# Side-chain requirements of a minibinder against UPF0122 protein GX229_07840

The target is UPF0122 protein GX229_07840 from Syntrophomonadaceae.

Target sequence: MIEKTEKIIMLKDFYGPLLTEKQQDVLNLYYENDWSLSEIADSMKISRQGVHDLIKRAELSLLDYEQRLGLLERFSLTRDCLEQVFALLQGKNSIEEAQIDKVLKLLREVDKLI

Starting binder sequence: MSKKRKKEKLEEVLKELKELRERNKKKVKEKVKAYGDNGNGREVVFIFLYFSKKFSLLVDRLIELIKKQ

Backbone model:
């Protein structure tokens, strides 16, 4: 299961600017470039345990930012709602009342999230 | 559905989108004020402004789509 990896990548894309440069670099090598701990350790001139600890601290920082701010989750849910609105409005034929009512319901959900 | 009723419903959607845009702007001002006086808050404000900008772009695209109906 790669669910944790996808979550960390999304958190890094969103909160990465709040991490130190060293933390950003190690997460890029590990998650984006698929480098082993040994390869990263050689590149950064630290032990493999040091690389593991650096990755773990960076991951915990990302999770802590999301726990306190919740911006990734709220943005993701908001985007999902607005994409549904786009789909309803871009139909090939004229939009029907039930679809318009669904659009209004989705917009009220977005209002709760922002 | 009659053409008049459809037009009225689409105007309601447009009104809701415009109100969402204004509420987002108000929330951005509140967050900037809440975090901007904090020495650790500058980067957090940047992330919130980034989210708010992406939201506004999506809402503006929806408004334009409705106007083409």
């Amino acid at each position: 299961m790669i669910e944790k990896t996808e979550k960390i990548i999304m958190l890094k894309d969103f909160y990465g600017p709040l991490l130190t440069e060293k933390q950003q670099d190690v997460l890029n090598l590990y998650y984006e470039n698929d480098w082993s701990l040994s390869e990263i350790a050689d590149s950064m001139k630290i032990s493999r345990q040091g690389v593991h600890d650096l990755i773990k601290r960076a991951e915990l920082s990302l999770l802590d930012y999301e726990q306190r701010l919740g911006l990734l989750e709220r943005f993701s849910l908001t985007r999902d709602c607005l994409e549904q609105v786009f789909a309803l409005l871009q139909g090939k034929n004229s939009i029907e009342e039930a679809q318009i009512d669904k659009v209004l319901k989705l917009l009220r959900e977005v209002d709760k999230l922002i | 559905m009659s053409k008049k009723r459809k037009k009225e419903k689409l105007e309601e959607v447009l009104k809701e989108l415009k109100e969402l845009r204004e509420r987002n702007k108000k929330k951005v001002k509140e967050k900037v004020k809440a975090y901007g006086d904090n020495g650790n808050g500058r980067e957090v404000v940047f992330i919130f402004l980034y989210f708010s900008k992406k939201f506004s772009l999506l809402v503006d695209r929806l408004i334009e789509l409705i106007k083409k109906q």

All structures and binding effects described here, however plausible, are computed predictions rather than measurements.

## 1. Leucine 62 to methionine

Mutating leucine 62 to methionine, in the binder's second helix, gives a poorer predicted binder, so the starting design remains the baseline. Leucine lies against target Leu82, Val85 and Phe86, whereas methionine loses Phe86. A long, flexible side chain probably fits this hydrophobic patch less well.

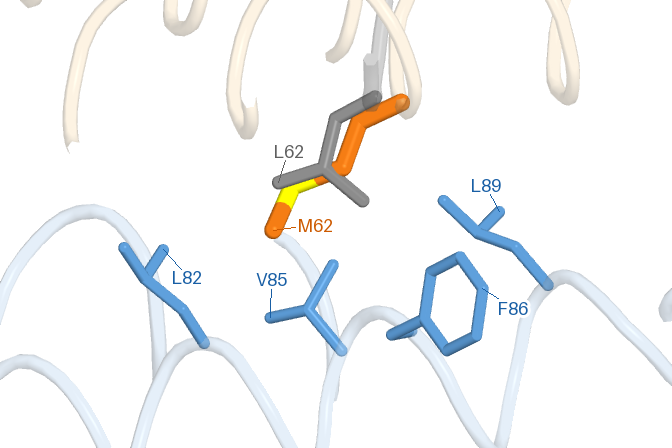
Leucine 62 (gray) to methionine (orange), with target Leu82, Val85, Phe86 and Leu89 in blue. These views use one predicted model apiece and draw its polar contacts as dashes; a bond that most other predictions lack is treated as absent in the text.

## 2. Leucine 20 to phenylalanine

With leucine 20 changed to phenylalanine in the first helix, predicted affinity is far lower. Leucine nestles among target Leu107, Val110 and Asp111, but the mutant cannot be modelled reliably, leaving its contacts unknown. The ring may be too bulky for this space, and leucine stays.

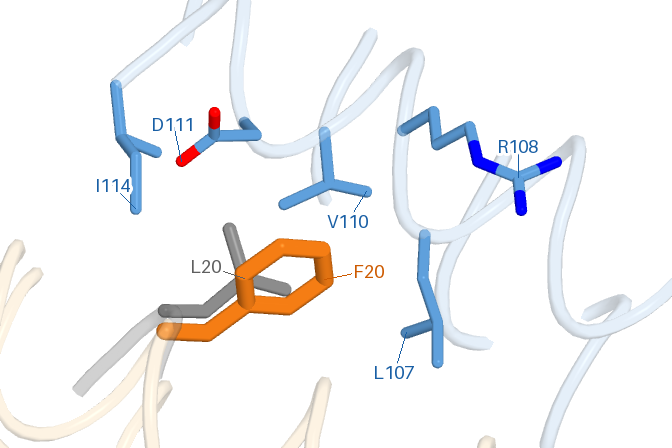
Leucine 20 to phenylalanine, beside target Leu107, Val110, Asp111 and Ile114.

## 3. Lysine 9 to arginine

The first-helix mutation of lysine 9 to arginine yields a better predicted binder, which becomes the baseline. Lysine touches target Glu97 and Ile100 and forms a salt bridge with Asp101. Arginine preserves these interactions and also bridges to Glu97, plausibly because its broad guanidinium group can span neighboring carboxylates. Elsewhere, binder Met1 gains a backbone hydrogen bond to target Glu96, while binder Gln69 loses its bond to target Leu89.

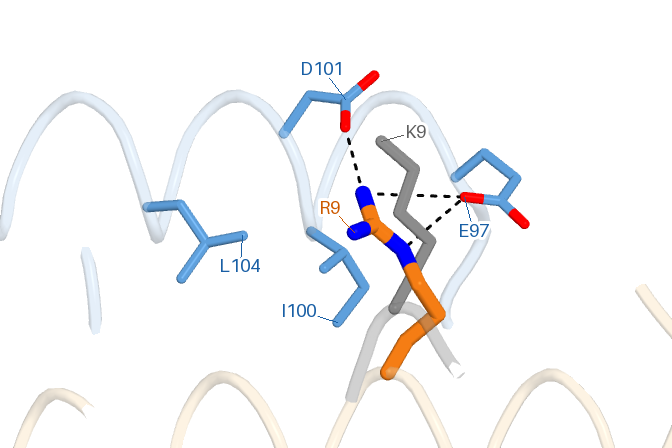
Lysine 9 to arginine, with target Glu97, Ile100 and Asp101.

## 4. Arginine 23 to lysine

Changing arginine 23 to lysine, further along the first helix, leaves predicted affinity about the same, and the baseline stands. Either residue forms a salt bridge with target Asp111. Lysine adds a hydrogen bond to that residue's backbone and touches target Ile114, but binder Lys6 and Leu10 lose contacts. The shared positive charge may be what matters.

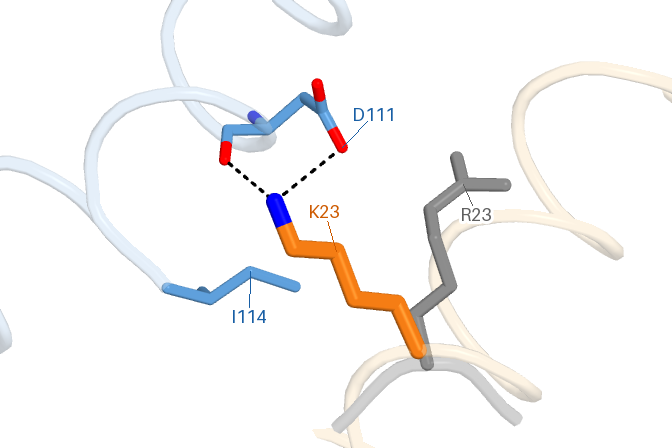
Arginine 23 to lysine, near target Asp111 and Ile114.

## 5. Glutamate 43 to glutamine

Mutating glutamate 43 to glutamine in the second helix makes little difference to predicted affinity and is not retained. These similarly shaped side chains both rest on target Leu18, suggesting that the charge contributes little.

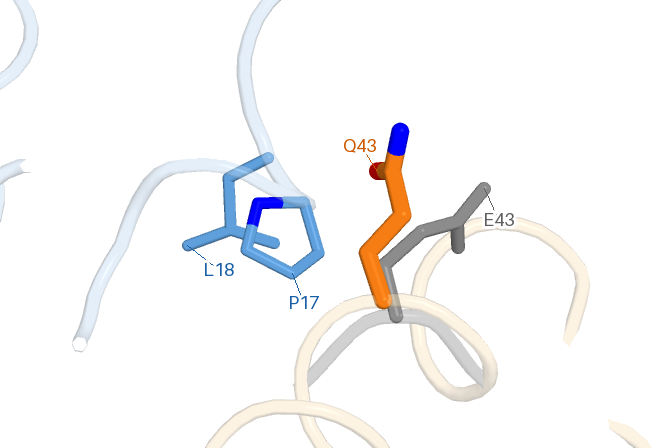
Glutamate 43 to glutamine, beside target Pro17 and Leu18.

## 6. Glutamate 16 to arginine

The mutant carrying glutamate 16 to arginine, in the first helix, is a comparable predicted binder and is set aside. Glutamate leans on target Leu104, whereas arginine only grazes Leu104 and Leu107. Neither forms a salt bridge here, which may explain why charge reversal is tolerated.

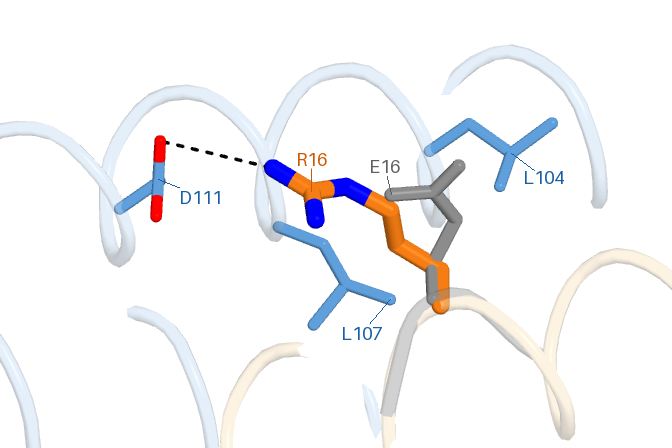
Glutamate 16 to arginine, with target Leu104, Leu107 and Asp111.

## 7. Leucine 62 to valine

Changing leucine 62 to valine gives higher predicted affinity, and this mutant becomes the baseline. Valine keeps target Val85 and Phe86 but gives up Leu82. Further away, binder Met1 and Tyr50 pick up target Ile95 and Phe14, respectively. The local contacts do not explain the gain, although the contrast with methionine suggests that a compact hydrophobic residue lets the second helix settle better.

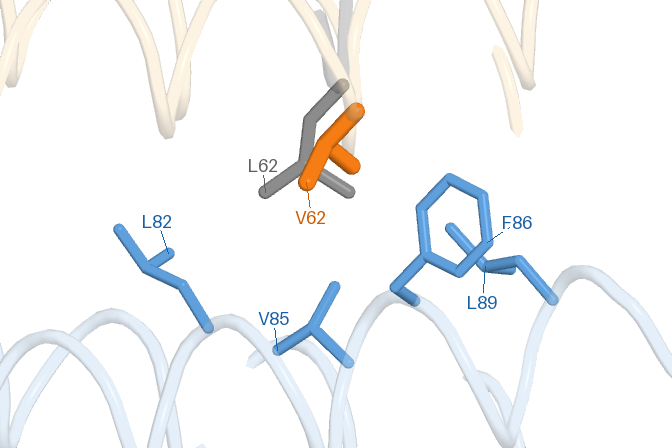
Leucine 62 to valine, among target Leu82, Val85, Phe86 and Leu89.

## 8. Positions 20, 43 and 54

Combining leucine 20 to alanine, glutamate 43 to aspartate and lysine 54 to tyrosine produces a much poorer predicted binder, and none is kept. Alanine loses target Leu107 and Val110 and scarcely reaches Asp111 and Ile114. On the second helix, aspartate still meets target Leu18, while tyrosine retains target Phe75 but loses Phe14. A cavity left by leucine is a plausible cause, although the mutations cannot be separated.

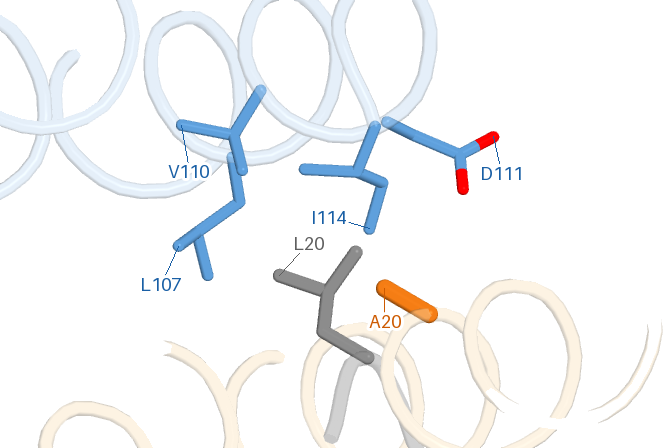
Leucine 20 to alanine, facing target Leu107, Val110, Asp111 and Ile114.

## 9. Leucine 65 to aspartate

Predicted affinity is lower on mutating leucine 65 to aspartate, late in the second helix, so the baseline is unchanged. Leucine covers target Phe86, Leu89 and Gln90, while aspartate reaches only Phe86, and packing also thins at binder Phe55, Arg61 and Val62. A carboxylate probably pays a desolvation penalty against this largely nonpolar surface.

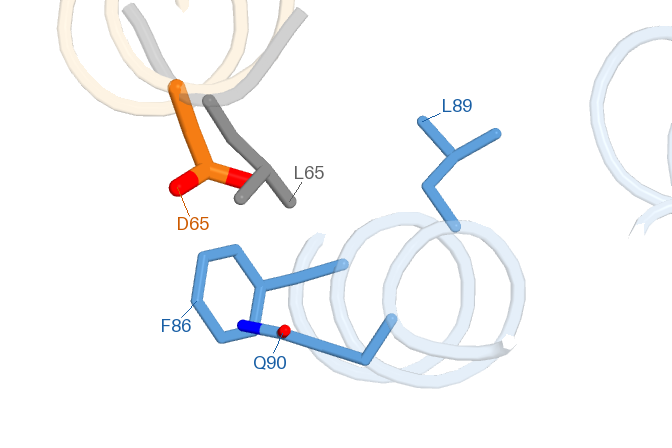
Leucine 65 to aspartate, with target Phe86, Leu89 and Gln90.

## 10. Positions 47, 50 and 65

Together, isoleucine 47 to valine, tyrosine 50 to phenylalanine and leucine 65 to alanine make a better predicted binder, and all three second-helix mutations enter the baseline. Valine keeps isoleucine's contacts with target Tyr15, Leu18 and Leu71 and adds Phe14. Phenylalanine, lacking the hydroxyl, stays on target Phe14 but leaves Asp13. Alanine holds target Phe86 and Leu89 while releasing Gln90.

Smaller nonpolar side chains may seat the helix more closely, though no single mutation can be credited. Alanine's acceptance at position 65 suggests that aspartate suffers from its charge more than its size.

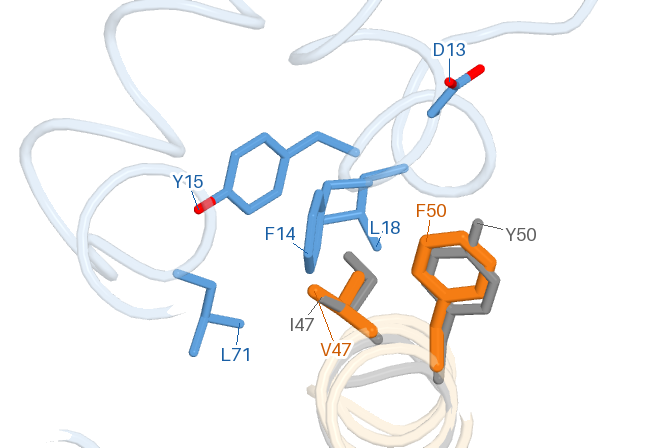
Isoleucine 47 to valine and tyrosine 50 to phenylalanine, with target Asp13, Phe14, Tyr15, Leu18 and Leu71.

## 11. Lysine 18 to glutamate

Switching lysine 18 to glutamate leaves predicted affinity essentially unchanged, and lysine remains. Neither side chain engages the target consistently from this first-helix position, which probably makes its charge unimportant.

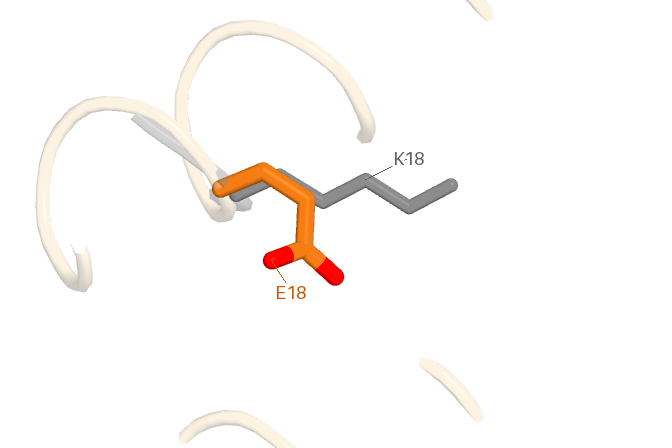
Lysine 18 to glutamate, with no target residue near enough to draw.

## 12. Positions 16, 23 and 31

A mutant with glutamate 16 to methionine, arginine 23 to lysine and lysine 31 to arginine, all in the first helix, roughly matches the baseline in predicted affinity and is not adopted. Methionine lies against target Leu107 and Arg108, whereas glutamate only brushes Leu104 and Leu107. Binder Lys23 preserves the salt bridge to target Asp111 and again adds contacts with its backbone and Ile114. Position 31, previously without a lasting partner, now brings positive charge near target Arg74. Repulsion there, and the loss of target Ile114 by binder Leu20 and Asn24, may offset the gains.

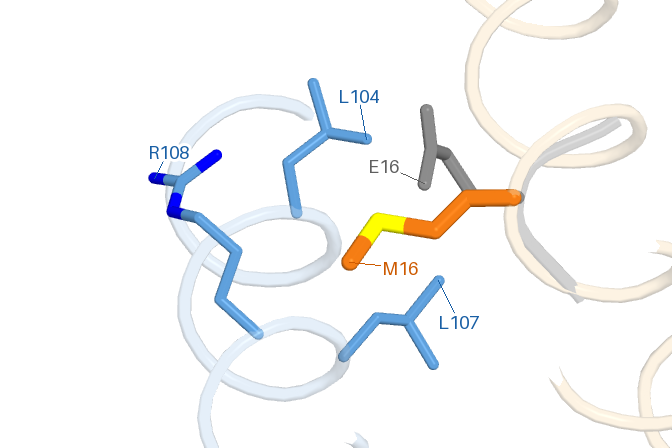
Glutamate 16 to methionine, beside target Leu104, Leu107 and Arg108.

## 13. Lysine 15 to arginine

Mutating lysine 15 to arginine gives a similar predicted binder, leaving the baseline in place. Neither residue makes a persistent target contact from this part of the first helix. Arginine's advantage at position 9 thus seems to depend on having acidic partners within reach.

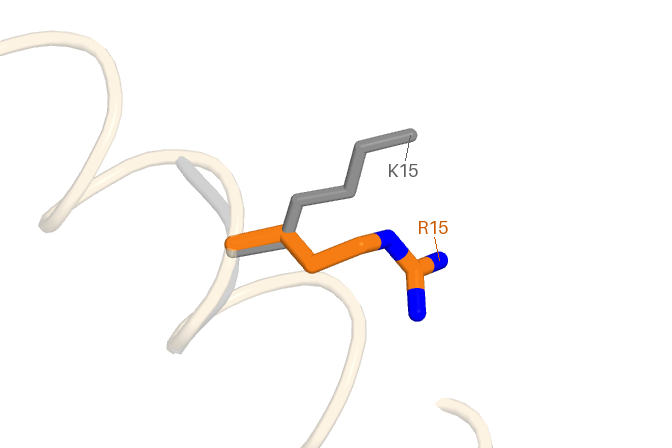
Lysine 15 to arginine, too far from the target for its residues to appear.

## 14. Valine 62 to threonine

The change of valine 62 to threonine lowers predicted affinity, so valine is retained. In this baseline valine sits against target Leu82 and Val85, while threonine only skims these, Phe86 and Leu89. Nearby, binder Ala65 loses target Leu89. Because threonine nearly matches valine in shape, the likely cost is a hydroxyl replacing a methyl in hydrophobic surroundings.

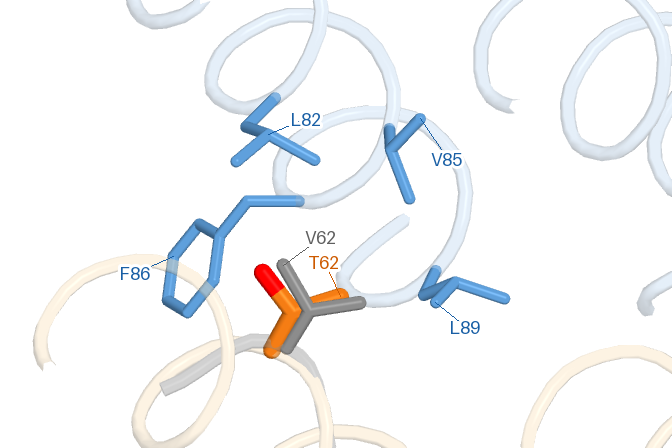
Valine 62 to threonine, among target Leu82, Val85, Phe86 and Leu89.

## 15. Lysine 33 to glutamate

Predicted affinity hardly moves on changing lysine 33 to glutamate, and the mutation is dropped. This first-helix position has no stable target contact before or after, consistent with its indifference to charge.

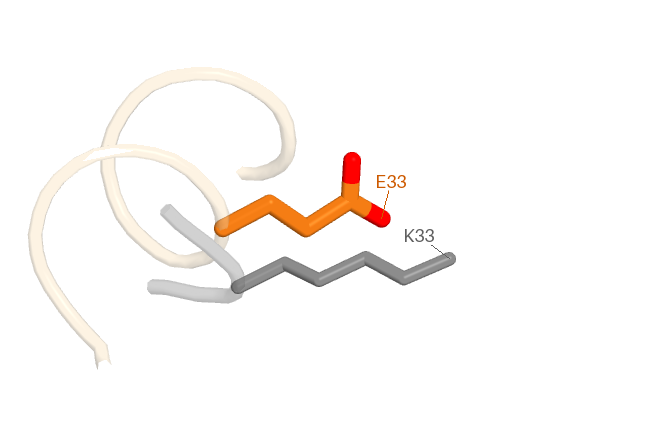
Lysine 33 to glutamate, with no target residue in drawing range.

## 16. Positions 20, 24 and 55

Introducing leucine 20 to asparagine, asparagine 24 to phenylalanine and phenylalanine 55 to leucine gives far lower predicted affinity, and the baseline holds. At position 20, asparagine hydrogen-bonds to the backbone of target Leu107 and touches Asp111, but forfeits leucine's packing against Leu107, Val110 and Ile114. Position 24 contacts target Ile114 either way. On the second helix, binder Leu55 keeps target Thr78 and Ile114 but loses Leu82 and Val110. Uncovering Val110 from both helices may explain the decline, although individual contributions are unresolved.

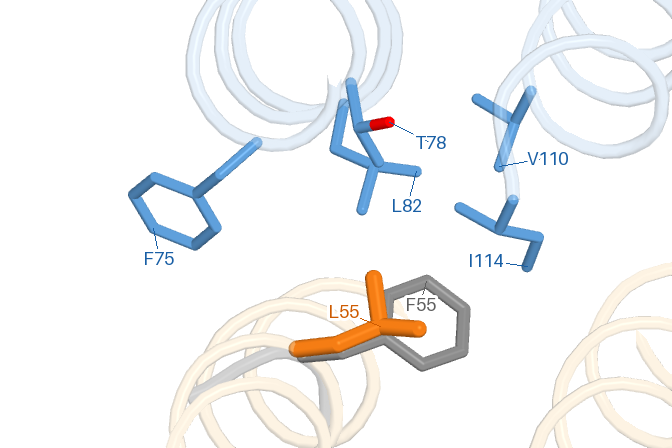
Phenylalanine 55 to leucine, with target Thr78, Leu82, Val110 and Ile114.

## The final design and the target's preferences

The best design is mutant 10, a far better predicted binder than the start, with a confidently modelled interface. It carries lysine 9 to arginine, isoleucine 47 to valine, tyrosine 50 to phenylalanine, leucine 62 to valine and leucine 65 to alanine.

Final binder sequence: MSKKRKKERLEEVLKELKELRERNKKKVKEKVKAYGDNGNGREVVFVFLFFSKKFSLLVDRVIEAIKKQ

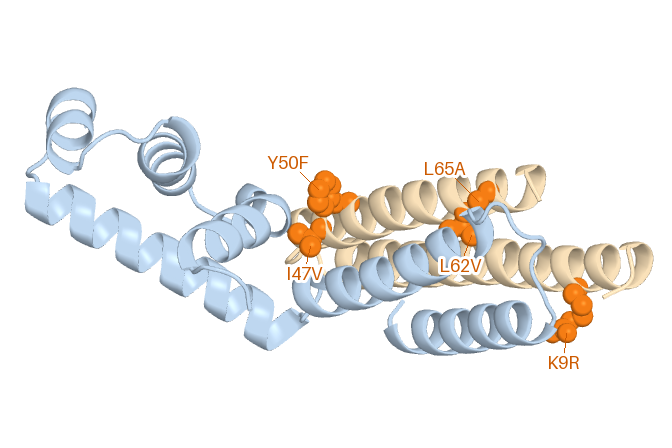
The final complex, with the target pale blue, the binder pale orange and side chains that differ from the start as orange spheres.

The predictions favor a hydrophobic face spanning both binder helices. On the first, Val13, Leu17 and Leu20 cover the target from Val103 to Ile114. Leucine is preferred at position 20, where every replacement accompanies a large predicted loss, though only phenylalanine is tested alone. On the second, Val47, Phe48, Phe50 and Phe51 cover the region around target Phe14 and Leu71, and binder Phe55 spans target Leu82 and Val110. Compact nonpolar residues suit the surface from target Leu82 to Leu89: valine at binder position 62 and, on evidence from a combined mutant, alanine at 65.

Charge is favored where it has a partner, with arginine at binder position 9 facing target Glu97 and Asp101, and arginine or lysine at 23 facing target Asp111. The substitutions tried at binder positions 15, 16, 18, 33 and 43 offer little. The predictions argue against a bulky ring at 20, methionine or a polar group at 62 and an acid at 65, and more tentatively against shrinking Leu20 or Phe55 or making position 20 polar.